Student: The target is GX846_02815, a bacterial protein of the UPF0235 family, or possibly one domain of it.

Target sequence: MKKRVPDSTFTDIDARIIPKSSRNEITALEQGIVKIRVTAPPVDGLANRAVIELISKKFKIPKKNIEIISGDKSKNKRIRVHGISCLDF

Starting nanobody: QVQLVETGGGLVQAGGSLRLSCATSGFISDSYNMGWYRQAPGKERELVASIFGEKFILYADSVKGRFTISRDNAKNTISLEMNSLKPDDTAVYYCNISSFLDDDDDNWGQGTQVTVSS

Folding the sequences together gives this model.
């Protein structure tokens, strides 16, 4: 029996985070992976909030639709963006 | 600033197709995020589709499979092919080009109206 298509509207982005950079920057590395530089240090959620802020600003997506779903304390993070689908990320 | 001009909007019946085009006044490069946003009456402007570099393409879930974004760097244009249009797609559609390297380099067109009748 064929399973029902999921009702949720989100996509996940795999990102390599580089904190304490000289500038904020998003670079596509390959399908499904981005490199994200933030000036914020990697302490007390500062880098994580800076990542969310940068994605929100650059893609013009509300911050409430962006969450880090894994890798809170890792340079390799999975970021969920609600209401968005991605082709060949 | 780069000037952006949207064309291709109009009135179409549900199930129909439209192609939006955005002509830019300047050179566009792989460092720019380029996209289409829409605003329906009483709603906030929302992302429809964007393209960064050659391969980083995002679509709103509501349009995936129906809309296709593309760019033509030789013609300095960005296009949105819209198929299987629904009344909920009715909005003013805006072209945007912004630099991921320069926070102040954010450019919007004037918008083009798309109206989908039932």

Where is the site?

Tutor: It spans the target's strands around Ile26, Val34 and Ile84 to Leu87, and a helix ending in Lys57, Lys58 and Phe59. Numbering is sequential along each chain, not by an antibody scheme. All structures and changes in binding here are computed, not measured.

Student: Each trial mutates the nanobody's best version so far, the parent. What does Asn96His/Asp103Asn do? In CDR3, Asn96 grazes target Lys60, and Asp103 forms salt bridges with target Lys57 and Lys58.

Tutor: Computed binding goes down, and no reliable pose emerges. Removing a negative charge beside two lysines may hurt, but the mutations cannot be separated.

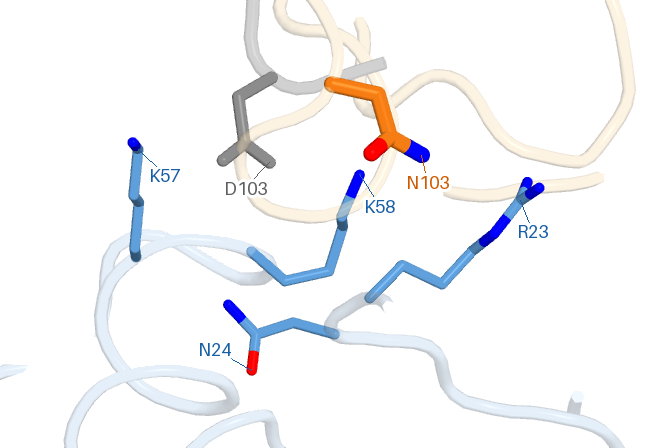
Asp103Asn near target Lys57 and Lys58, with the old side chain gray, the new one orange and target residues blue. Each close-up shows one of several predicted models, with close polar atoms joined by dashes; the description keeps to bonds found in a majority of the models.

Student: And Leu58Phe/Asp103Pro? Leu58, in CDR2, sits against target Phe59, Ile84 and Cys86.

Tutor: This also lowers computed binding and leaves the pose uncertain. A ring may crowd that hydrophobic patch, while proline removes the charge and constrains CDR3.

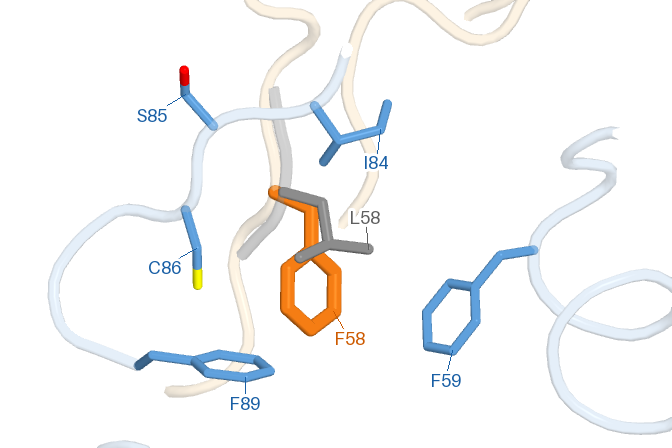
Leu58Phe, overlaid on the parent's pose, near target Phe59, Ile84 and Cys86.

Student: What about Asn33Ile/Phe100Gln? Asn33, in CDR1, touches target Phe59 and hydrogen-bonds to target Lys58's backbone. Phe100, in CDR3, contacts both, plus target Ile26.

Tutor: Computed binding goes up sharply, making this the parent. Ile33 lies against target Lys58 and Phe59, while Gln100 meets target Glu25, Ile26 and Lys58 and hydrogen-bonds to the Ile26 backbone. A nonpolar group by the ring and an amide by the strand plausibly fit better, though neither is tested alone.

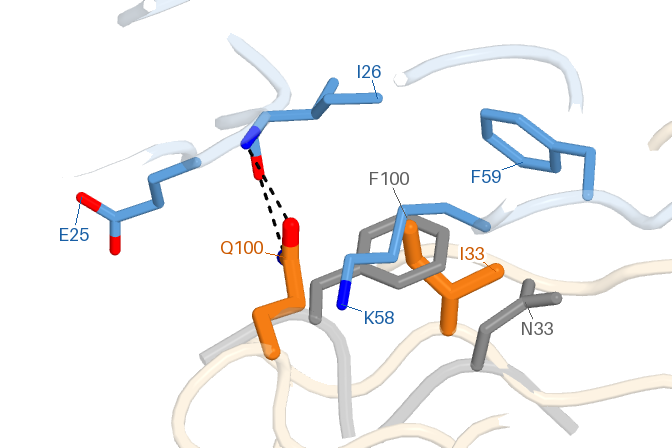
Asn33Ile/Phe100Gln among target Glu25, Ile26, Lys58 and Phe59.

Student: Next is Glu54Lys/Tyr59Met, in CDR2. Glu54 brushes target Phe89; Tyr59 pairs backbones with target Ser85 and rests on target Leu87.

Tutor: Computed binding rises, and both are kept. Met59 makes the same contacts as tyrosine, and Lys54 has no lasting partner, so the contacts leave the gain unexplained.

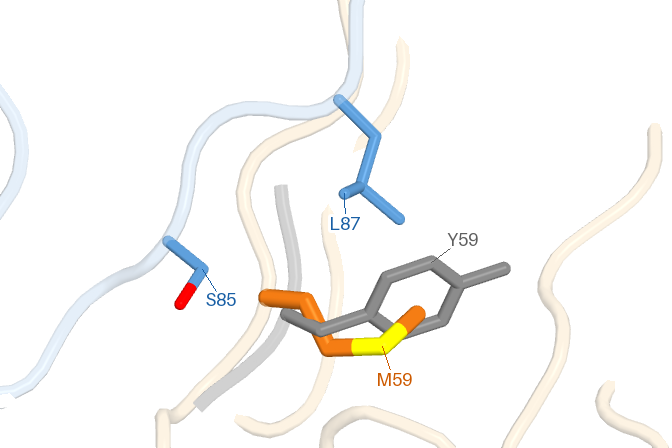
Tyr59Met beside target Ser85 and Leu87.

Student: How does Phe56Met fare? That CDR2 ring contacts target Ile13, Val34 and Cys86.

Tutor: Computed binding holds level, so the parent stays. Methionine keeps target Val34 and Cys86 and trades Ile13 for Ala28 and Gly32, apparently an even exchange of nonpolar contacts.

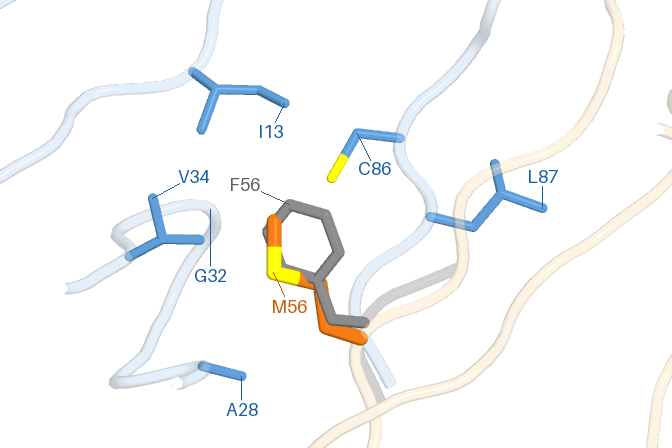
Phe56Met among target Ile13, Ala28, Gly32, Val34 and Cys86.

Student: And Ser98Arg, in CDR3, where serine only just reaches target Lys58?

Tutor: Computed binding goes down steeply. Arginine hydrogen-bonds to target Lys58's backbone and lies against that lysine and target Lys60, bringing positive charges together. Repulsion probably outweighs the added contact.

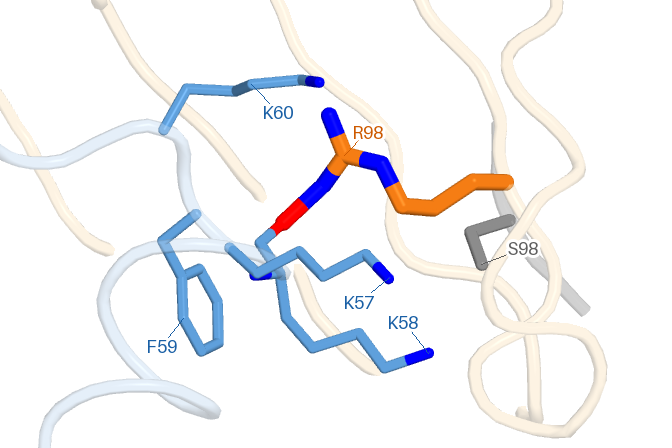
Ser98Arg near target Lys58 and Lys60.

Student: What of Ile33Phe/Phe56Leu? Ile33 touches target Lys58 and Phe59, and Phe56 still covers target Ile13, Val34 and Cys86.

Tutor: The pair reduces computed binding. Phe33 adds target Ile26, but Leu56 only skims target Val34, Cys86 and Asp88. Leucine may lack the reach of phenylalanine or methionine, though Phe33 could share the blame.

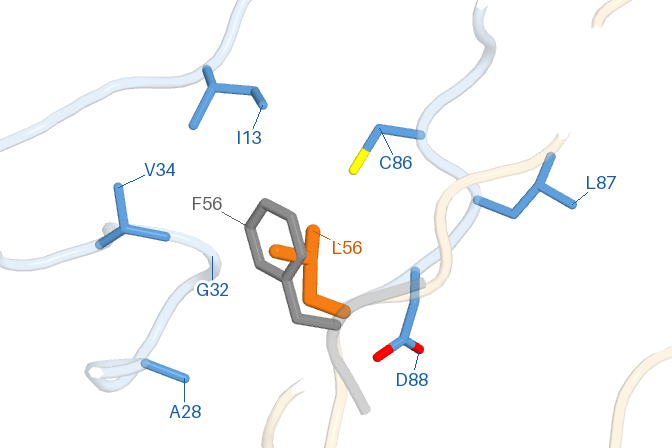
Phe56Leu near target Ile13, Val34, Cys86 and Asp88.

Student: What happens with Phe52Arg? This CDR2 residue spans target Ile26, Thr27, Ala28, Val34 and Phe59.

Tutor: There is a large fall in computed binding, with no trustworthy pose. A long, charged side chain probably suits this mostly nonpolar surface poorly.

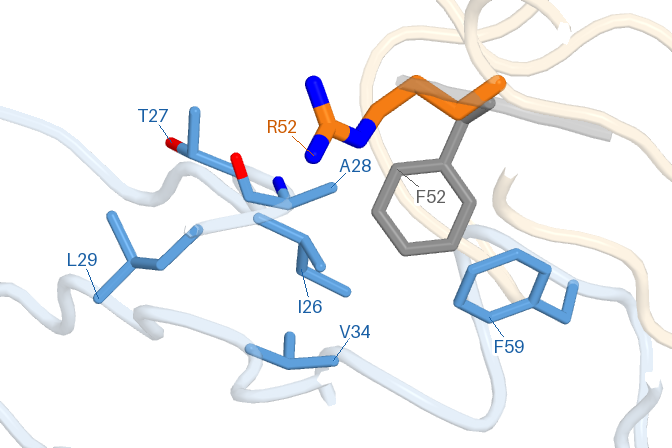
Phe52Arg, overlaid on the parent's pose, near target Ile26, Ala28, Val34 and Phe59.

Student: And Phe52Tyr/Gly53Tyr, changing that ring and a glycine with marginal contact to target Ala28?

Tutor: Computed binding goes down. Tyr52 hydrogen-bonds to the backbone of target Ile26 and Ala28 but leaves Val34 and Phe59, while Tyr53 leans on target Ala28. The new bonds may not repay the lost packing, or losing glycine may strain the loop.

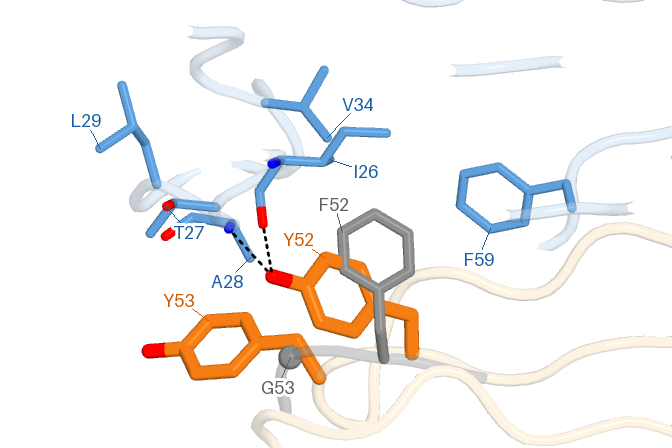
Phe52Tyr/Gly53Tyr near target Ile26, Thr27, Ala28 and Phe59.

Student: What if Phe52Ser replaces the same ring?

Tutor: Computed binding drops. Only a faint contact with target Phe59 remains, so serine seems too small and polar to cover the patch.

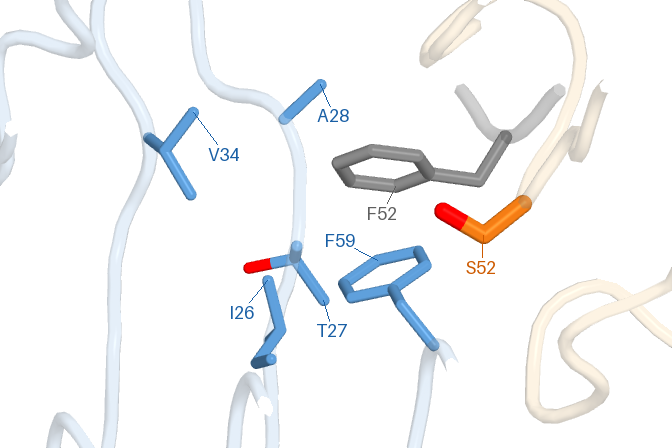
Phe52Ser near target Ile26, Ala28, Val34 and Phe59.

Student: Now Phe56Met/Ser98Asp. Phe56 rests on target Ile13, Val34 and Cys86, and Ser98 grazes target Lys58.

Tutor: Computed binding goes up, giving a new parent. Met56 keeps those contacts and adds target Ala28 and Gly32, while Asp98 forms a salt bridge with target Lys58. Since Phe56Met alone is neutral on the same parent, aspartate likely supplies the gain, mirroring the loss with arginine.

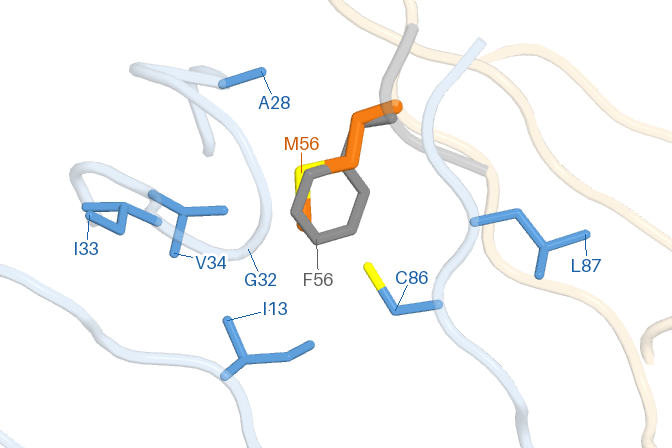
Phe56Met among target Ile13, Ala28, Gly32, Val34 and Cys86.

Student: What about Asp98Tyr/Gln100Val? Asp98 holds that salt bridge; Gln100 touches target Glu25 and hydrogen-bonds to target Lys58 and the Ile26 backbone.

Tutor: Computed binding falls a long way. Tyr98 hardly meets target Lys58 or Lys60. Val100 packs against target Ile26 and Thr27, with a backbone bond to Ile26, but leaves Lys58. Losing both polar links to that lysine is the likely cost.

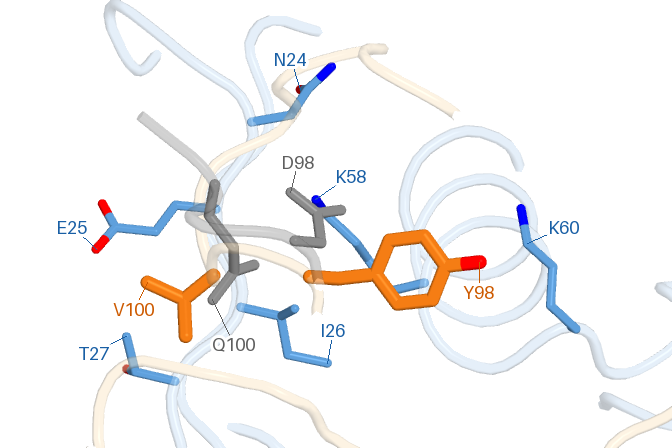
Asp98Tyr/Gln100Val near target Glu25, Ile26, Thr27, Lys58 and Lys60.

Student: And Phe52Val? In this parent, the ring touches target Ala28, Val34 and Phe59.

Tutor: Computed binding increases, and valine is carried forward. It retains target Ala28 and Phe59, and binder Lys55 now settles against target Ala28, Leu29 and Glu30. A compact nonpolar residue may let CDR2 seat better while preserving packing that serine cannot provide.

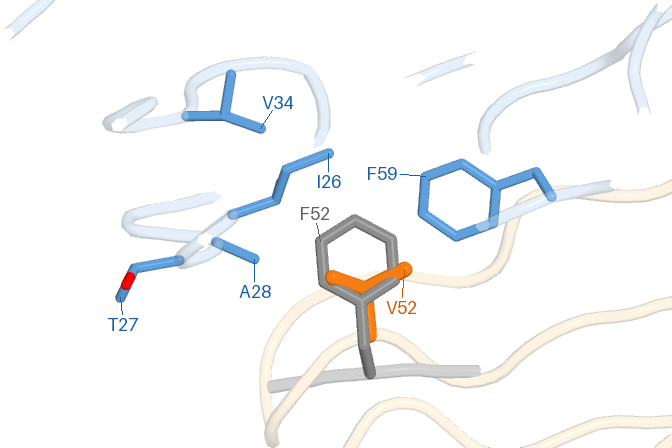
Phe52Val near target Ala28, Val34 and Phe59.

Student: How about Ile57Val/Gln100Asp? Ile57, in CDR2, pairs backbones with target Leu87 and contacts Leu87 and Phe89. Gln100 still bonds to target Ile26 and Lys58.

Tutor: Computed binding goes down heavily, without a dependable pose. Aspartate could be repelled by target Glu25, and valine offers less nonpolar surface; either might be responsible.

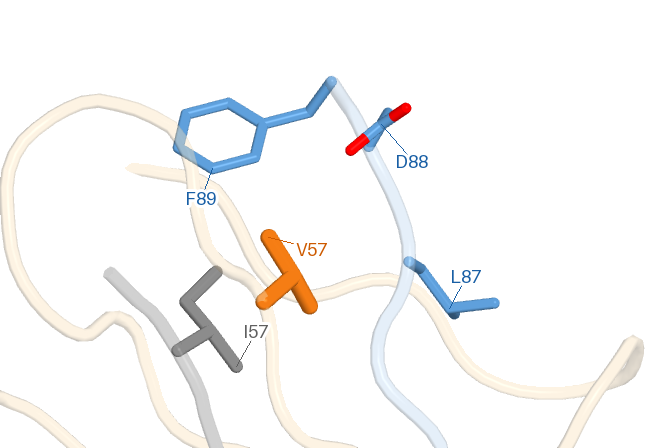
Ile57Val beside target Leu87, Asp88 and Phe89.

Student: What does Lys55Tyr do? This CDR2 lysine lies along target Ala28, Leu29 and Glu30 and pairs backbones with target Phe89.

Tutor: Computed binding is essentially unchanged, and lysine stays. Tyrosine reproduces those contacts, suggesting the positive charge matters little.

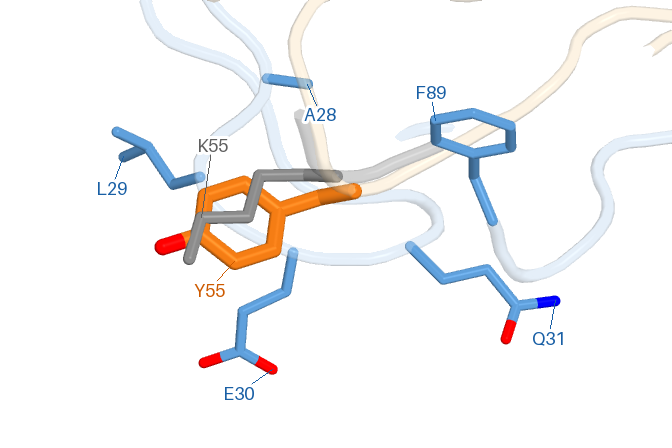
Lys55Tyr near target Ala28, Leu29, Glu30 and Phe89.

Student: And Leu58Tyr/Met59Tyr? Leu58 nestles against target Phe59, Ile84 and Cys86; Met59 bonds to target Ser85's backbone and touches target Leu87.

Tutor: Computed binding plunges, and the pose is unresolved. As with phenylalanine, a ring at binder position 58 may be too bulky, though both trials include another mutation.

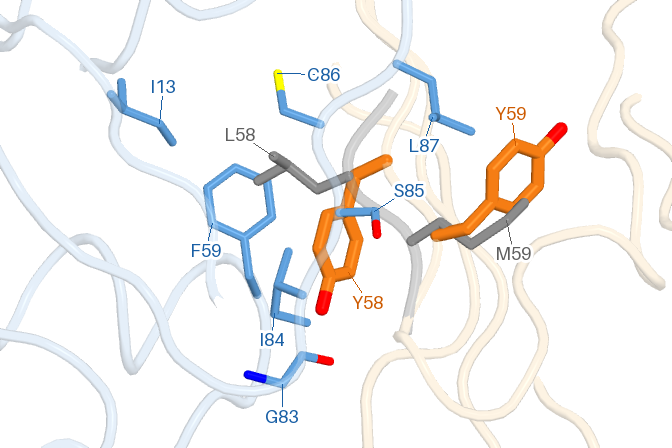
Leu58Tyr/Met59Tyr, overlaid on the parent's pose, near target Phe59, Ile84, Ser85, Cys86 and Leu87.

Student: What about Lys55Ala/Asp106Gln? Lys55 has the contacts just described, and Asp106, in CDR3, now has no regular partner.

Tutor: Computed binding stays about level, so neither is kept. Ala55 loses target Leu29 but retains Ala28, Glu30 and the Phe89 backbone bond, and Gln106 makes no lasting contact. Neither original side chain seems essential.

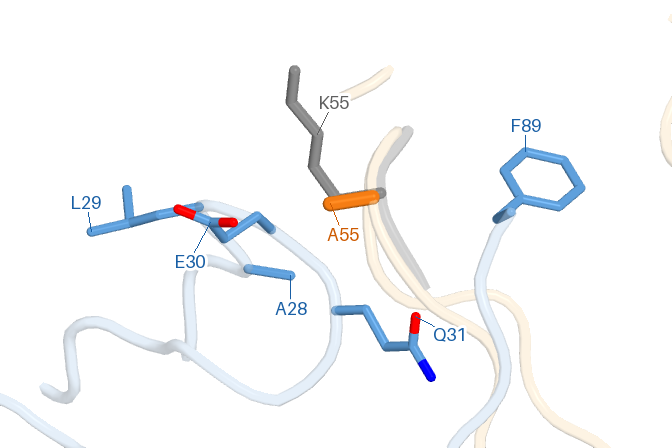
Lys55Ala near target Ala28, Leu29, Glu30 and Phe89.

Student: And Met59Tyr alone, beside target Ser85 and Leu87?

Tutor: Computed binding declines. Tyrosine keeps both contacts, but binder Ile51 and Lys55 lose their hold on target Phe89, perhaps because CDR2 shifts. This suggests that methionine contributes to the Glu54Lys/Tyr59Met gain, and that Leu58Tyr deepens the loss in Leu58Tyr/Met59Tyr.

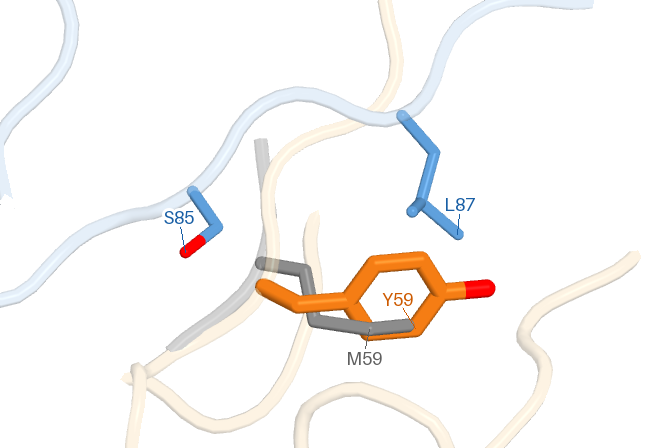
Met59Tyr beside target Ser85 and Leu87.

Student: What happens with Ser50Phe/Lys55Asp? Ser50, in CDR2, touches target Phe59, and Lys55 runs along target Ala28 to Glu30 and bonds to Phe89.

Tutor: Computed binding goes down markedly. Phe50 still meets target Phe59, but binder Ile33 and Tyr37 lose it, suggesting crowding. Asp55 touches target Phe89 and bonds through backbone to Gln31, but leaves Ala28 to Glu30, possibly repelled by the glutamate. The blame cannot be divided.

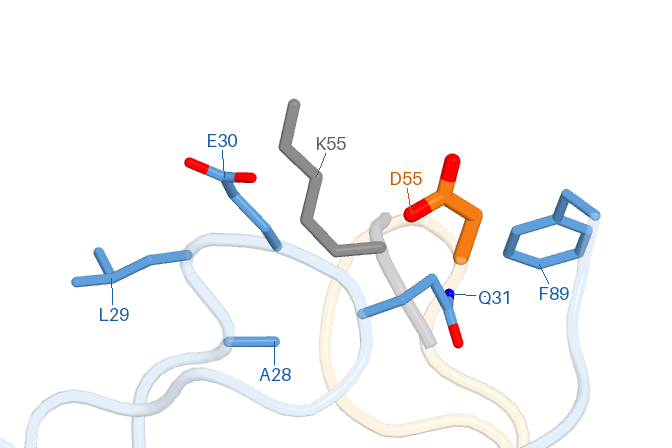
Lys55Asp near target Ala28, Glu30, Gln31 and Phe89.

Student: Which design comes out best overall?

Tutor: The one carrying Asn33Ile/Phe52Val/Glu54Lys/Phe56Met/Tyr59Met/Ser98Asp/Phe100Gln. Its computed binding is far above the starting nanobody's, and its interface is confidently predicted.

Final sequence: QVQLVETGGGLVQAGGSLRLSCATSGFISDSYIMGWYRQAPGKERELVASIVGKKMILMADSVKGRFTISRDNAKNTISLEMNSLKPDDTAVYYCNIDSQLDDDDDNWGQGTQVTVSS

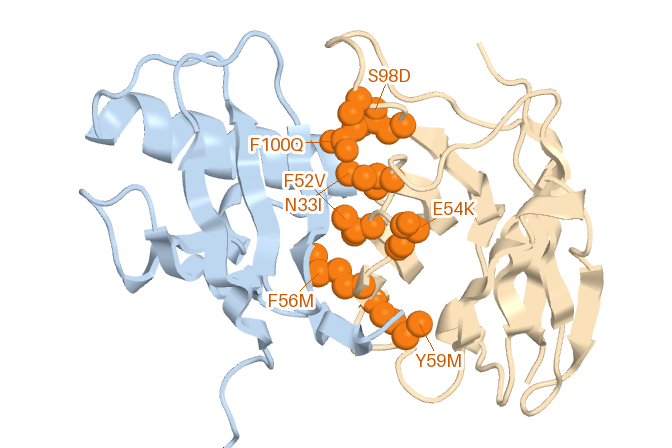
The final complex, with the target pale blue, the binder pale orange and side chains that differ from the start as orange spheres.

Student: So what does this target want from a binder?

Tutor: The predictions favor backbone pairing from binder positions 55, 57, 59 and 61 to target Phe89, Leu87, Ser85 and Gly83. Beside that strand they favor nonpolar side chains of moderate size: binder Ile33, Val52 and Leu58 around target Phe59, methionine or phenylalanine at 56 over target Val34 and Cys86, and Ile57 and Met59 against target Leu87. At target Lys58 they favor polar partners, binder Asp98 and Gln100, with the glutamine also bonding to target Ile26's backbone. Binder position 55 accepts lysine, tyrosine or alanine.

They argue against positive charge at binder position 98, arginine or serine at 52, and tyrosine at 59. Less certainly, since the evidence comes from paired mutations, they disfavor rings at 50 and 58, aspartate at 55 or 100, and removing Asp103.